Client: My target is ThiS, a small sulfur-carrier protein from Bacillales, and my binder is a nanobody, each numbered sequentially along its chain.

Target: MKLFINGEEMIVPDDVTNVEQLLAYFKLNNKVGIVERNQVIVDRSLHAEEAVTNEDRIEIVQFVGGG

Starting nanobody: QVQLQESGGGLVQPGGSLRLSCAASGSISSFNANGWYRQAPGKQRELVAAILRSGSTWYADSVKGRFTISRDNAKNTVYLQMNSLKPEDTAVYYCTAVDVREGRQYWGQGTQVTVSS

This is the structural model for those sequences.
């Protein structure tokens, strides 16, 4: 499927079906971050339940802690 | 090079309000997100509020309903309105900006907020 991630078009396997799987695909699932899908922030507790669909616009923002 | 500078901290009574400002030397609309962290003595730094490029906002549970993050792109300034302040809110508050494309997170120098009777 085609997604727009942080403003860039990307092709992602069709077996990635939700936000949790999307984060795992990019190896971001162990990092603190905020995910916005189609201009709505997806609560962290709902990542596994929030579907991703073709042409979704997703922002993934990681906040790294200080040392 | 982006520089961030916080202001508006100070001493306030419990139940009071403060508004923090974070002035950026460059355009804040180019960042993926702006946010506020805080660090109390002896504690880890924690994210308390963030505003994404779209305008969407996120808050830590400990501050929901009391703090409001906002931004003014024309002034390159991010704000944190803090209401109903508690002694537990006492910390150094840091503004931050995230540029995902550059892989960089920028930090201000911090401003002290003290909530004490």
């Amino acid at each position: 499927m085609k997604l727009f991630i942080n403003g860039e078009e990307m092709i992602v396997p069709d077996d990635v079906t939700n936000v949790e799987q999307l984060l795992a695909y990019f190896k971001l699932n162990n990092k603190v971050g905020i995910v916005e899908r189609n201009q709505v922030i997806v609560d962290r507790s709902l990542h596994a339940e929030e579907a991703v669909t073709n042409e979704d616009r997703i922002e993934i923002v990681q906040f790294v802690g200080g040392g | 090079q982006v520089q961030l500078q916080e202001s508006g901290g100070g001493l306030v009574q419990p139940g009071g309000s403060l508004r923090l400002s974070c002035a950026a030397s460059g355009s804040i609309s180019s960042f993926n997100a702006n946010g506020w962290y805080r660090q109390a003595p002896g504690k880890q730094r924690e994210l308390v509020a963030a505003i994404l490029r779209s305008g969407s906002t996120w808050y830590a549970d400990s501050v929901k309903g009391r703090f409001t993050i906002s931004r003014d792109n024309a002034k390159n300034t991010v704000y944190l309105q803090m209401n109903s302040l508690k002694p537990e809110d006492t910390a150094v508050y840091y503004c931050t900006a995230v540029d995902v494309r550059e892989g960089r997170q920028y930090w201000g120098q911090g401003t002290q907020v003290t909530v004490s009777s």

Where is the site?

Consultant: It spans the target's hydrophobic I34, I41 and V61, acidic E36 and E59, and the tail from F63 onward. All structures and binding outcomes here are computed by a predictive model, not measured. Each mutant alters the nanobody and is compared with the reference, the best design so far.

Client: What does L52->W do in CDR2?

Consultant: The modelled interaction gets weaker. Tryptophan keeps leucine's contacts with target I34, E36 and I41 and adds E59, V61 and F63. Touching more is no guarantee: the ring may be too bulky here.

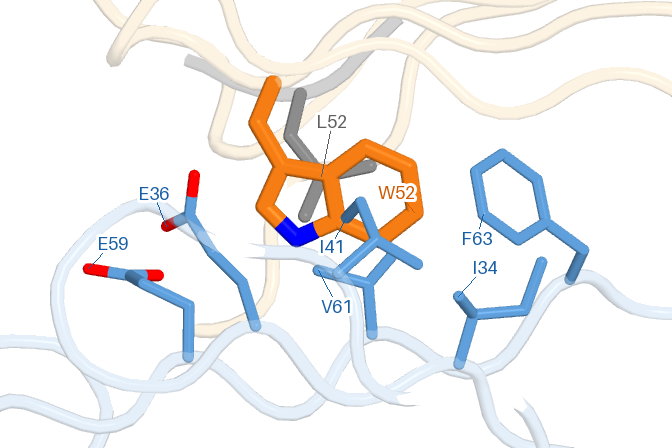
L52->W near target I34, E36 and V61, with the old side chain gray, the new orange and target residues blue. Dashes in these pictures mark polar contacts in a single prediction; the text follows the consensus of the predictions, so the two can differ.

Client: And S54->T/S56->P, in the same loop?

Consultant: This mutant is expected to be a stronger binder and becomes the reference. Threonine keeps the hydrogen bond to target E36 and adds packing on E59. Proline trades serine's hydrogen bonds for packing against E36 and Q39, still touching I41. It may also stiffen the loop, though neither mutation can be credited alone.

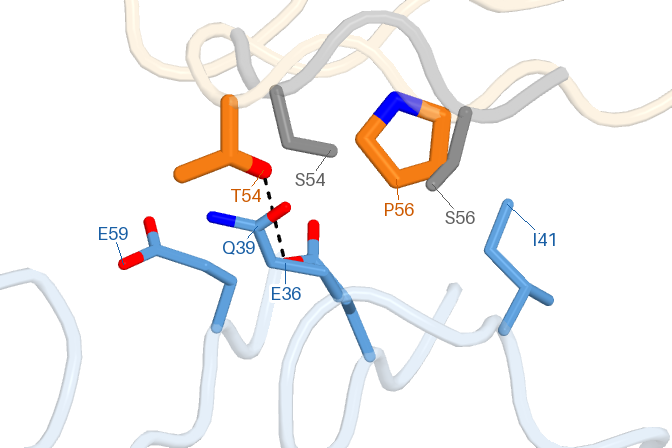
S54->T/S56->P with target E36, Q39, I41 and E59.

Client: What about R53->I/P56->Q/V98->I?

Consultant: The modelled interaction gets much weaker, with no reliable pose. Isoleucine cannot reproduce R53's salt bridge to target E59, one possible cause. CDR3's V98, which rests on target V61 and F63, also grows.

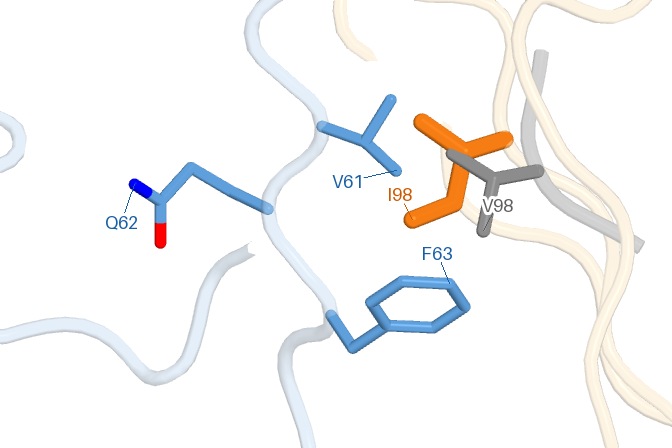
V98->I beside target V61, Q62 and F63.

Client: How does N32->G/P56->A fare?

Consultant: It is expected to be a weaker binder. N32, in CDR1, only grazes the target to begin with. Alanine retains target E36 and I41 but loses proline's contact with Q39, and both mutations may loosen their loops.

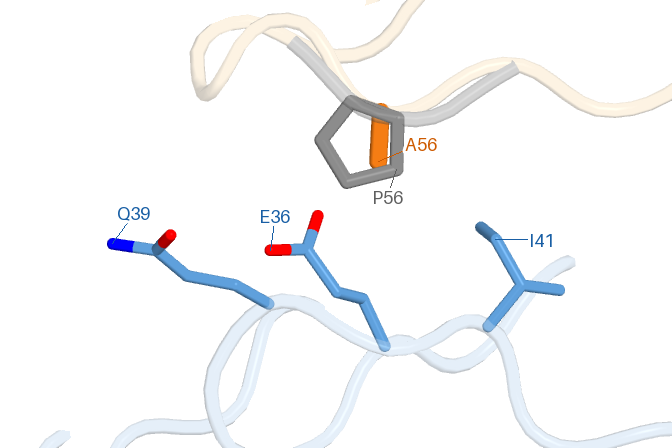
P56->A with target E36, Q39 and I41.

Client: And A33->W/R53->S/P56->K?

Consultant: Expect a far weaker binder. The model cannot place it confidently, so causes are uncertain. Tryptophan may crowd target V61 and F63, where CDR1's small A33 sits, and serine cannot form the salt bridge to E59.

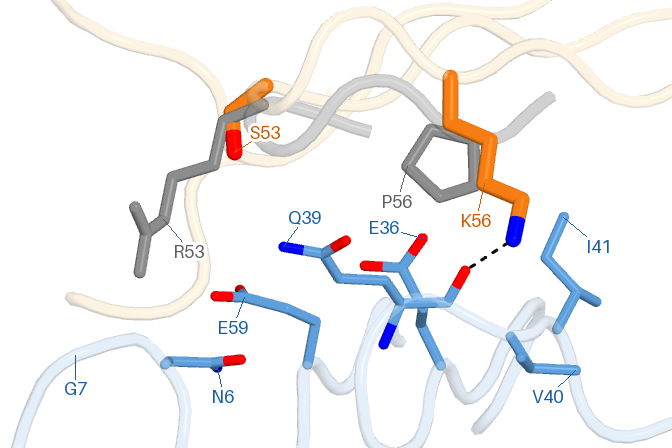
R53->S/P56->K near target E36, Q39, I41 and E59.

Client: What happens with L52->I/P56->G?

Consultant: The modelled interaction weakens sharply. Isoleucine reaches target E59 but loses I41 and V61, glycine hardly touches anything, and the nanobody's W58 leaves I41 too. That hydrophobic patch seems to need covering.

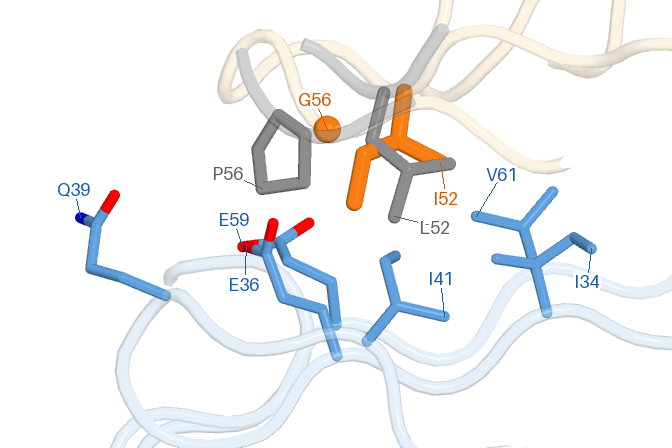
L52->I/P56->G among target I34, E36, I41 and V61.

Client: Take A50->I/R53->V/T54->F.

Consultant: This is expected to be a much weaker binder, without a dependable pose. The new side chains cannot supply the salt bridge to target E59 or the hydrogen bond to E36, and isoleucine may crowd F63.

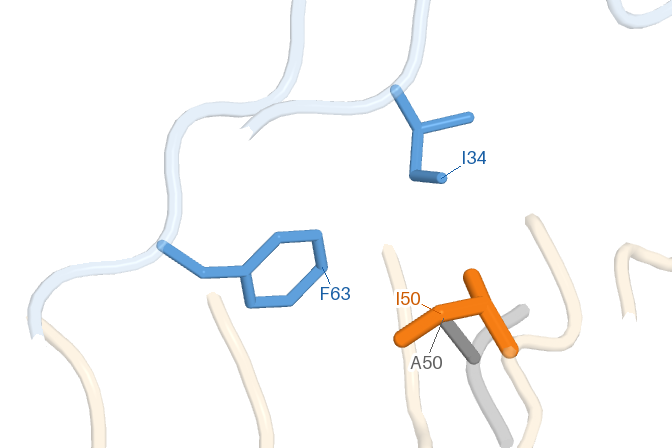
A50->I beside target I34 and F63.

Client: How about A33->I/W58->I/R101->Y?

Consultant: The modelled interaction gets far weaker, and its geometry is unresolved. The mutant enlarges A33, removes the ring lying on target I34 and I41, and drops the charge in CDR3 that pairs with target E8. Any could matter.

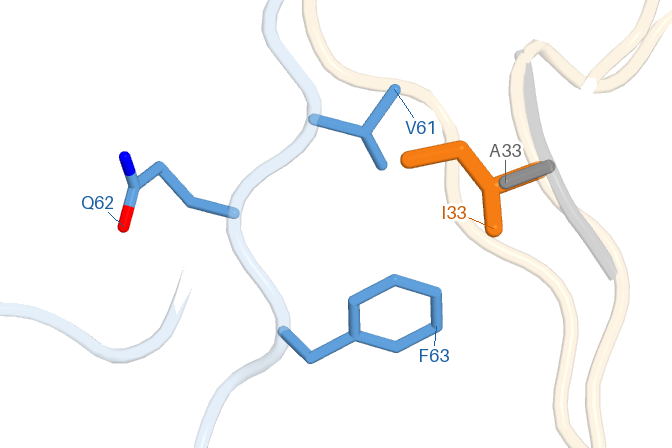
A33->I, laid onto the reference's pose, near target V61, Q62 and F63.

Client: What does T57->S do in CDR2?

Consultant: The modelled interaction stays about the same. Either residue just brushes target I41, so the methyl group probably contributes little.

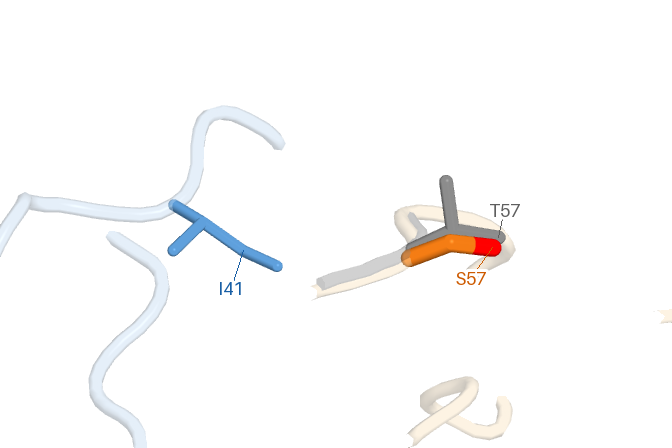
T57->S near target I41.

Client: And N32->L?

Consultant: Predicted binding is essentially unchanged, so the reference stays. Leucine settles against target N6 and V61, and the nanobody's R53 gains a hydrogen bond to N6's backbone, without evident benefit.

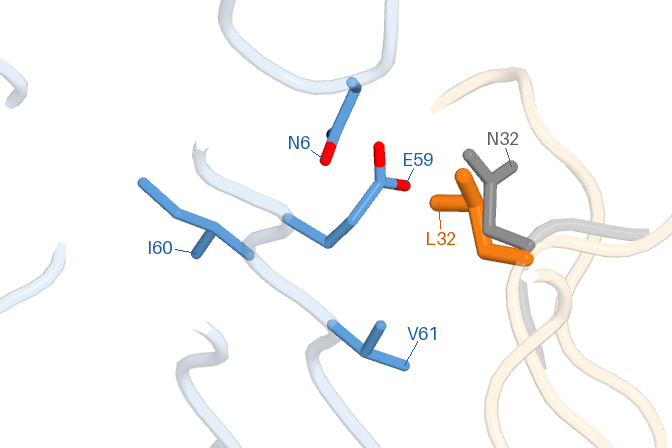
N32->L with target N6, E59 and V61.

Client: What about L52->Y/R53->K/T54->S?

Consultant: The expected result is a far weaker binder, with no trustworthy pose. Lysine keeps the charge and serine the hydroxyl, but their fit to target E59 and E36 may differ, and tyrosine may be too bulky against I34 and V61.

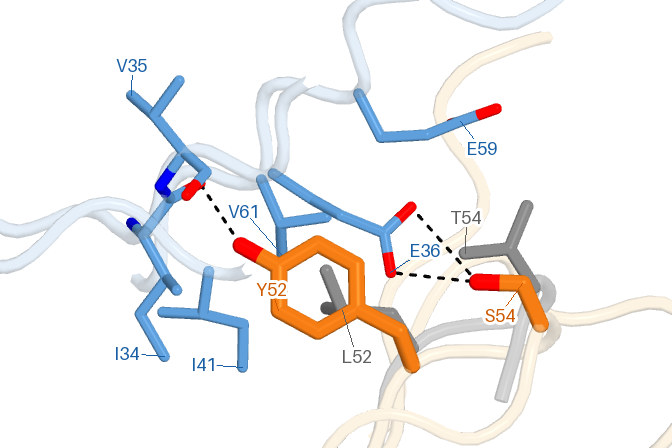
L52->Y/T54->S near target I34, E36, E59 and V61.

Client: How does T96->I fare in CDR3?

Consultant: The modelled interaction gets stronger, making this the reference. Both residues touch target F63, but isoleucine replaces a hydroxyl with hydrocarbon, which plausibly suits the aromatic ring better. The gain comes even though the nanobody's Q105 loses contact with F63.

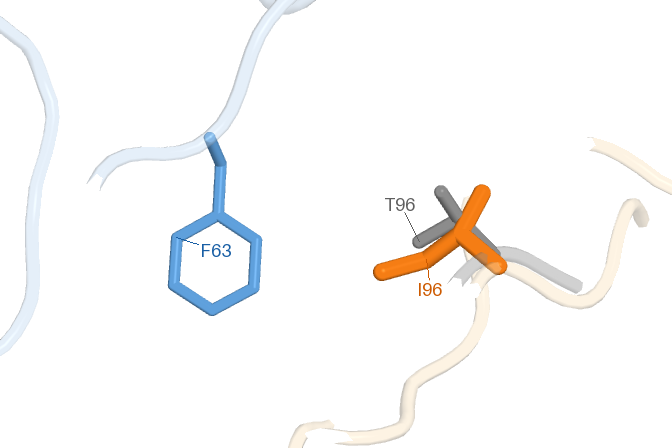
T96->I against target F63.

Client: And T57->S on this reference?

Consultant: The modelled interaction holds about level, and the reference stays. Serine again only skims target I41.

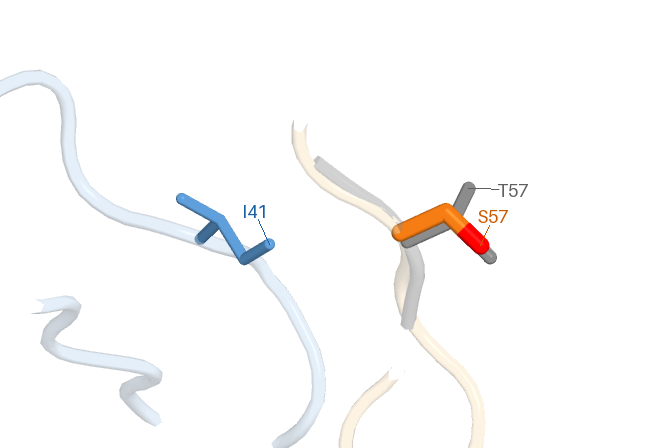
T57->S beside target I41.

Client: What comes of T57->I/V98->T/R101->E?

Consultant: It is expected to be a weaker binder. Position 57 remains peripheral, while the more polar T98 keeps target V61 but loses F63, as does the nanobody's A50. Glutamate forfeits the salt bridge to target E8 and may repel it.

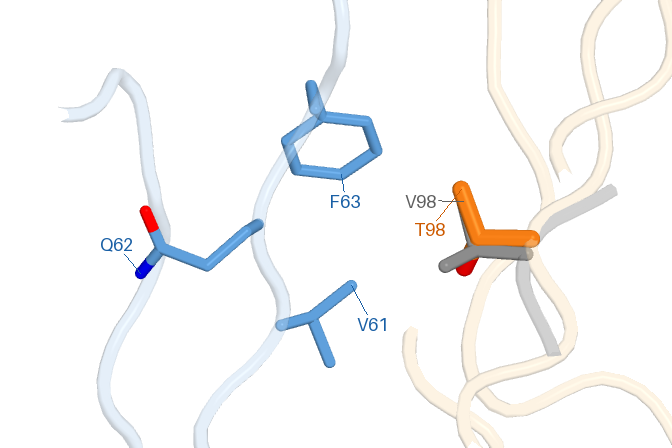
V98->T with target V61, Q62 and F63.

Client: And A50->S in CDR2?

Consultant: The modelled interaction becomes much weaker. Serine still touches target F63, but the nanobody's W58 loses I41. A hydroxyl may be costly to bury beside the ring, since it must give up its bonds to water.

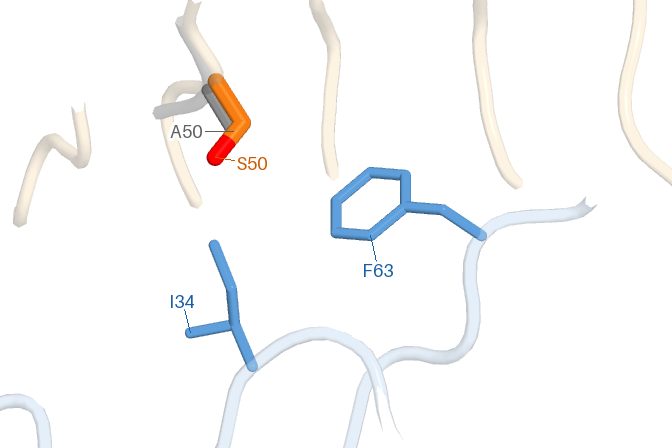
A50->S near target I34 and F63.

Client: What about L52->F/V100->W/R101->N?

Consultant: Expect a much weaker binder. Phenylalanine adds contacts with target I41 and E59, and tryptophan lies against N6 and L28. However, the salt bridge to E8 disappears and the nanobody's W58 leaves I41, losses that may outweigh the additions.

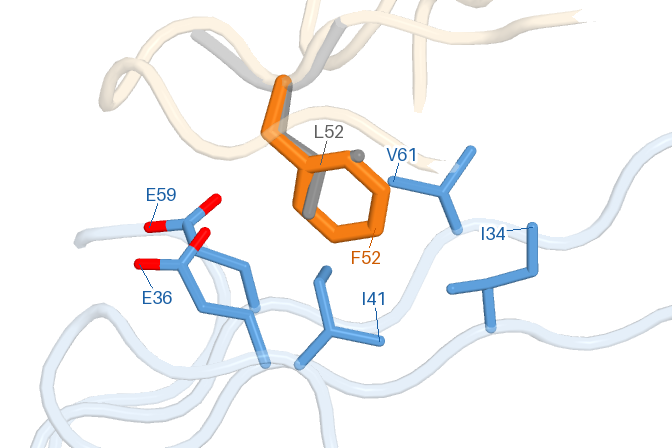
L52->F among target I34, I41, E59 and V61.

Client: How does N34->L/L52->M/T57->S do?

Consultant: The modelled interaction strengthens, and this becomes the reference. Flexible methionine keeps target I34 and V61 while leaving acidic E36, perhaps a better match for a nonpolar side chain. The nanobody's position 34 makes no lasting target contact before or after, and S57 remains marginal. Framework R45 and W107 gain contact with target G66. T57->S is neutral alone, but the other two mutations cannot be separated.

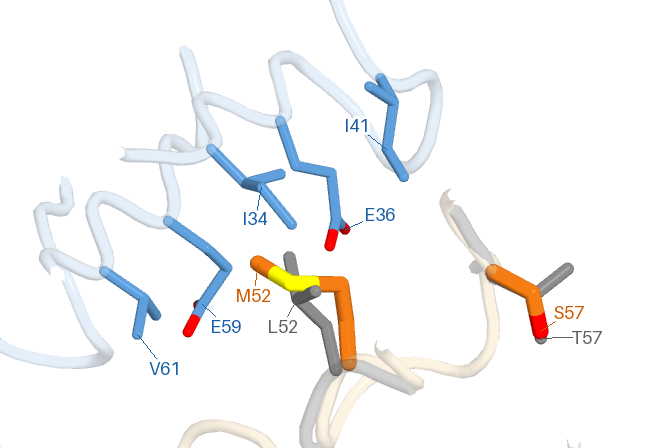
L52->M/T57->S near target I34, E36, I41 and V61.

Client: And A33->Y?

Consultant: This mutant is expected to be a far weaker binder. Tyrosine keeps target V61 but loses F63, while framework Y37 loses F63 and G65, and R45 loses G66. Despite new contacts with V64, the large ring appears to dislodge the target's tail.

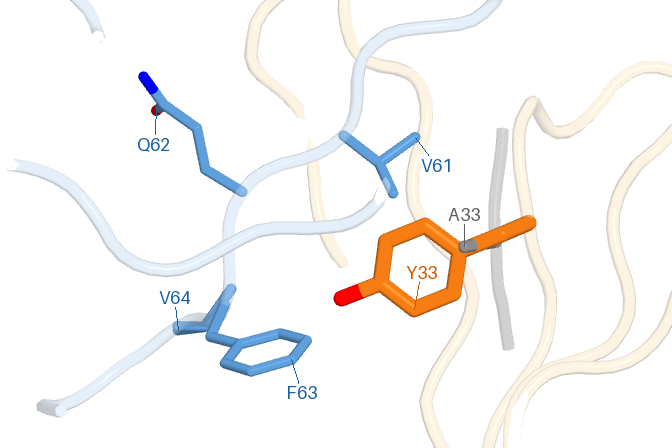
A33->Y with target V61, F63 and V64.

Client: What does N32->T do?

Consultant: The modelled interaction gets weaker. Threonine presses on target V61, but the nanobody loses I96's contact with F63, R45's with G66 and Y37's hydrogen bond to V64's backbone. The local contacts don't explain these distant losses.

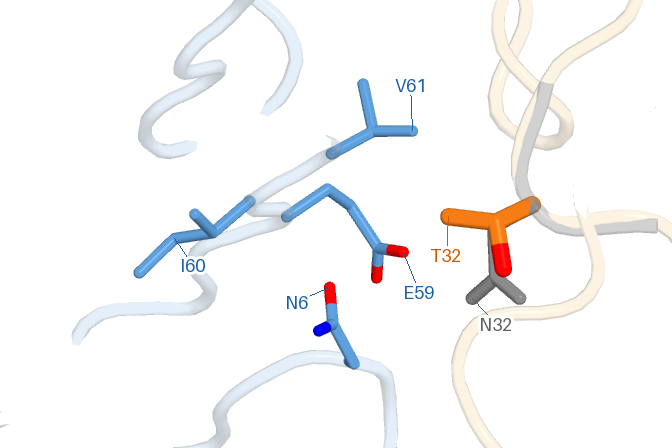
N32->T near target N6, E59 and V61.

Client: Which design comes out best?

Consultant: The one carrying N34->L/L52->M/S54->T/S56->P/T57->S/T96->I. It has a confidently modelled interface and is expected to be a much stronger binder than the start.

Its sequence: QVQLQESGGGLVQPGGSLRLSCAASGSISSFNALGWYRQAPGKQRELVAAIMRTGPSWYADSVKGRFTISRDNAKNTVYLQMNSLKPEDTAVYYCIAVDVREGRQYWGQGTQVTVSS

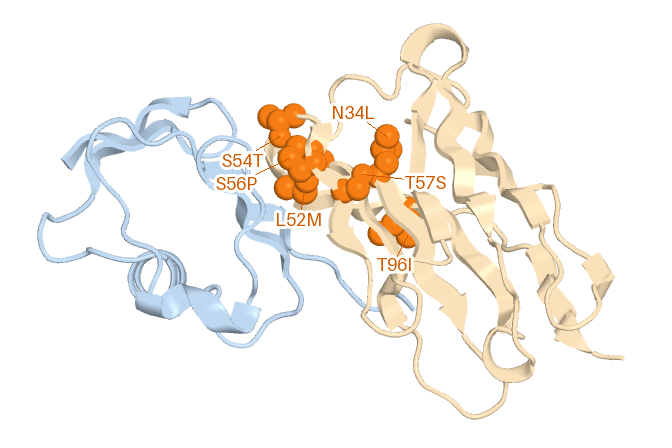
The final complex, with the target pale blue, the nanobody pale orange and side chains differing from the start as orange spheres.

Client: So what does this target want from a binder?

Consultant: The predictions favor a close, largely nonpolar fit around target F63: small A33 and A50, with Y37, L47, I96 and V98 completing the pocket. The nanobody's Y37 and Q105 hydrogen-bond to target V64's backbone, while R45 and W107 lie along the glycine tail.

Over target I34, V61 and I41, the favored design has flexible M52, aromatic W58 and P56. Polar partners meet the target's acids: R53 for E59, T54 for E36 and R101 for E8. Every mutant replacing either arginine is predicted to be weaker, though each carries other mutations too.

The predictions argue against bulk at nanobody position 33, a hydroxyl at 50, aromatic rings at 52 and threonine at 32, and less directly against replacing P56. They favor side chains that fit the site over those that simply touch more of it.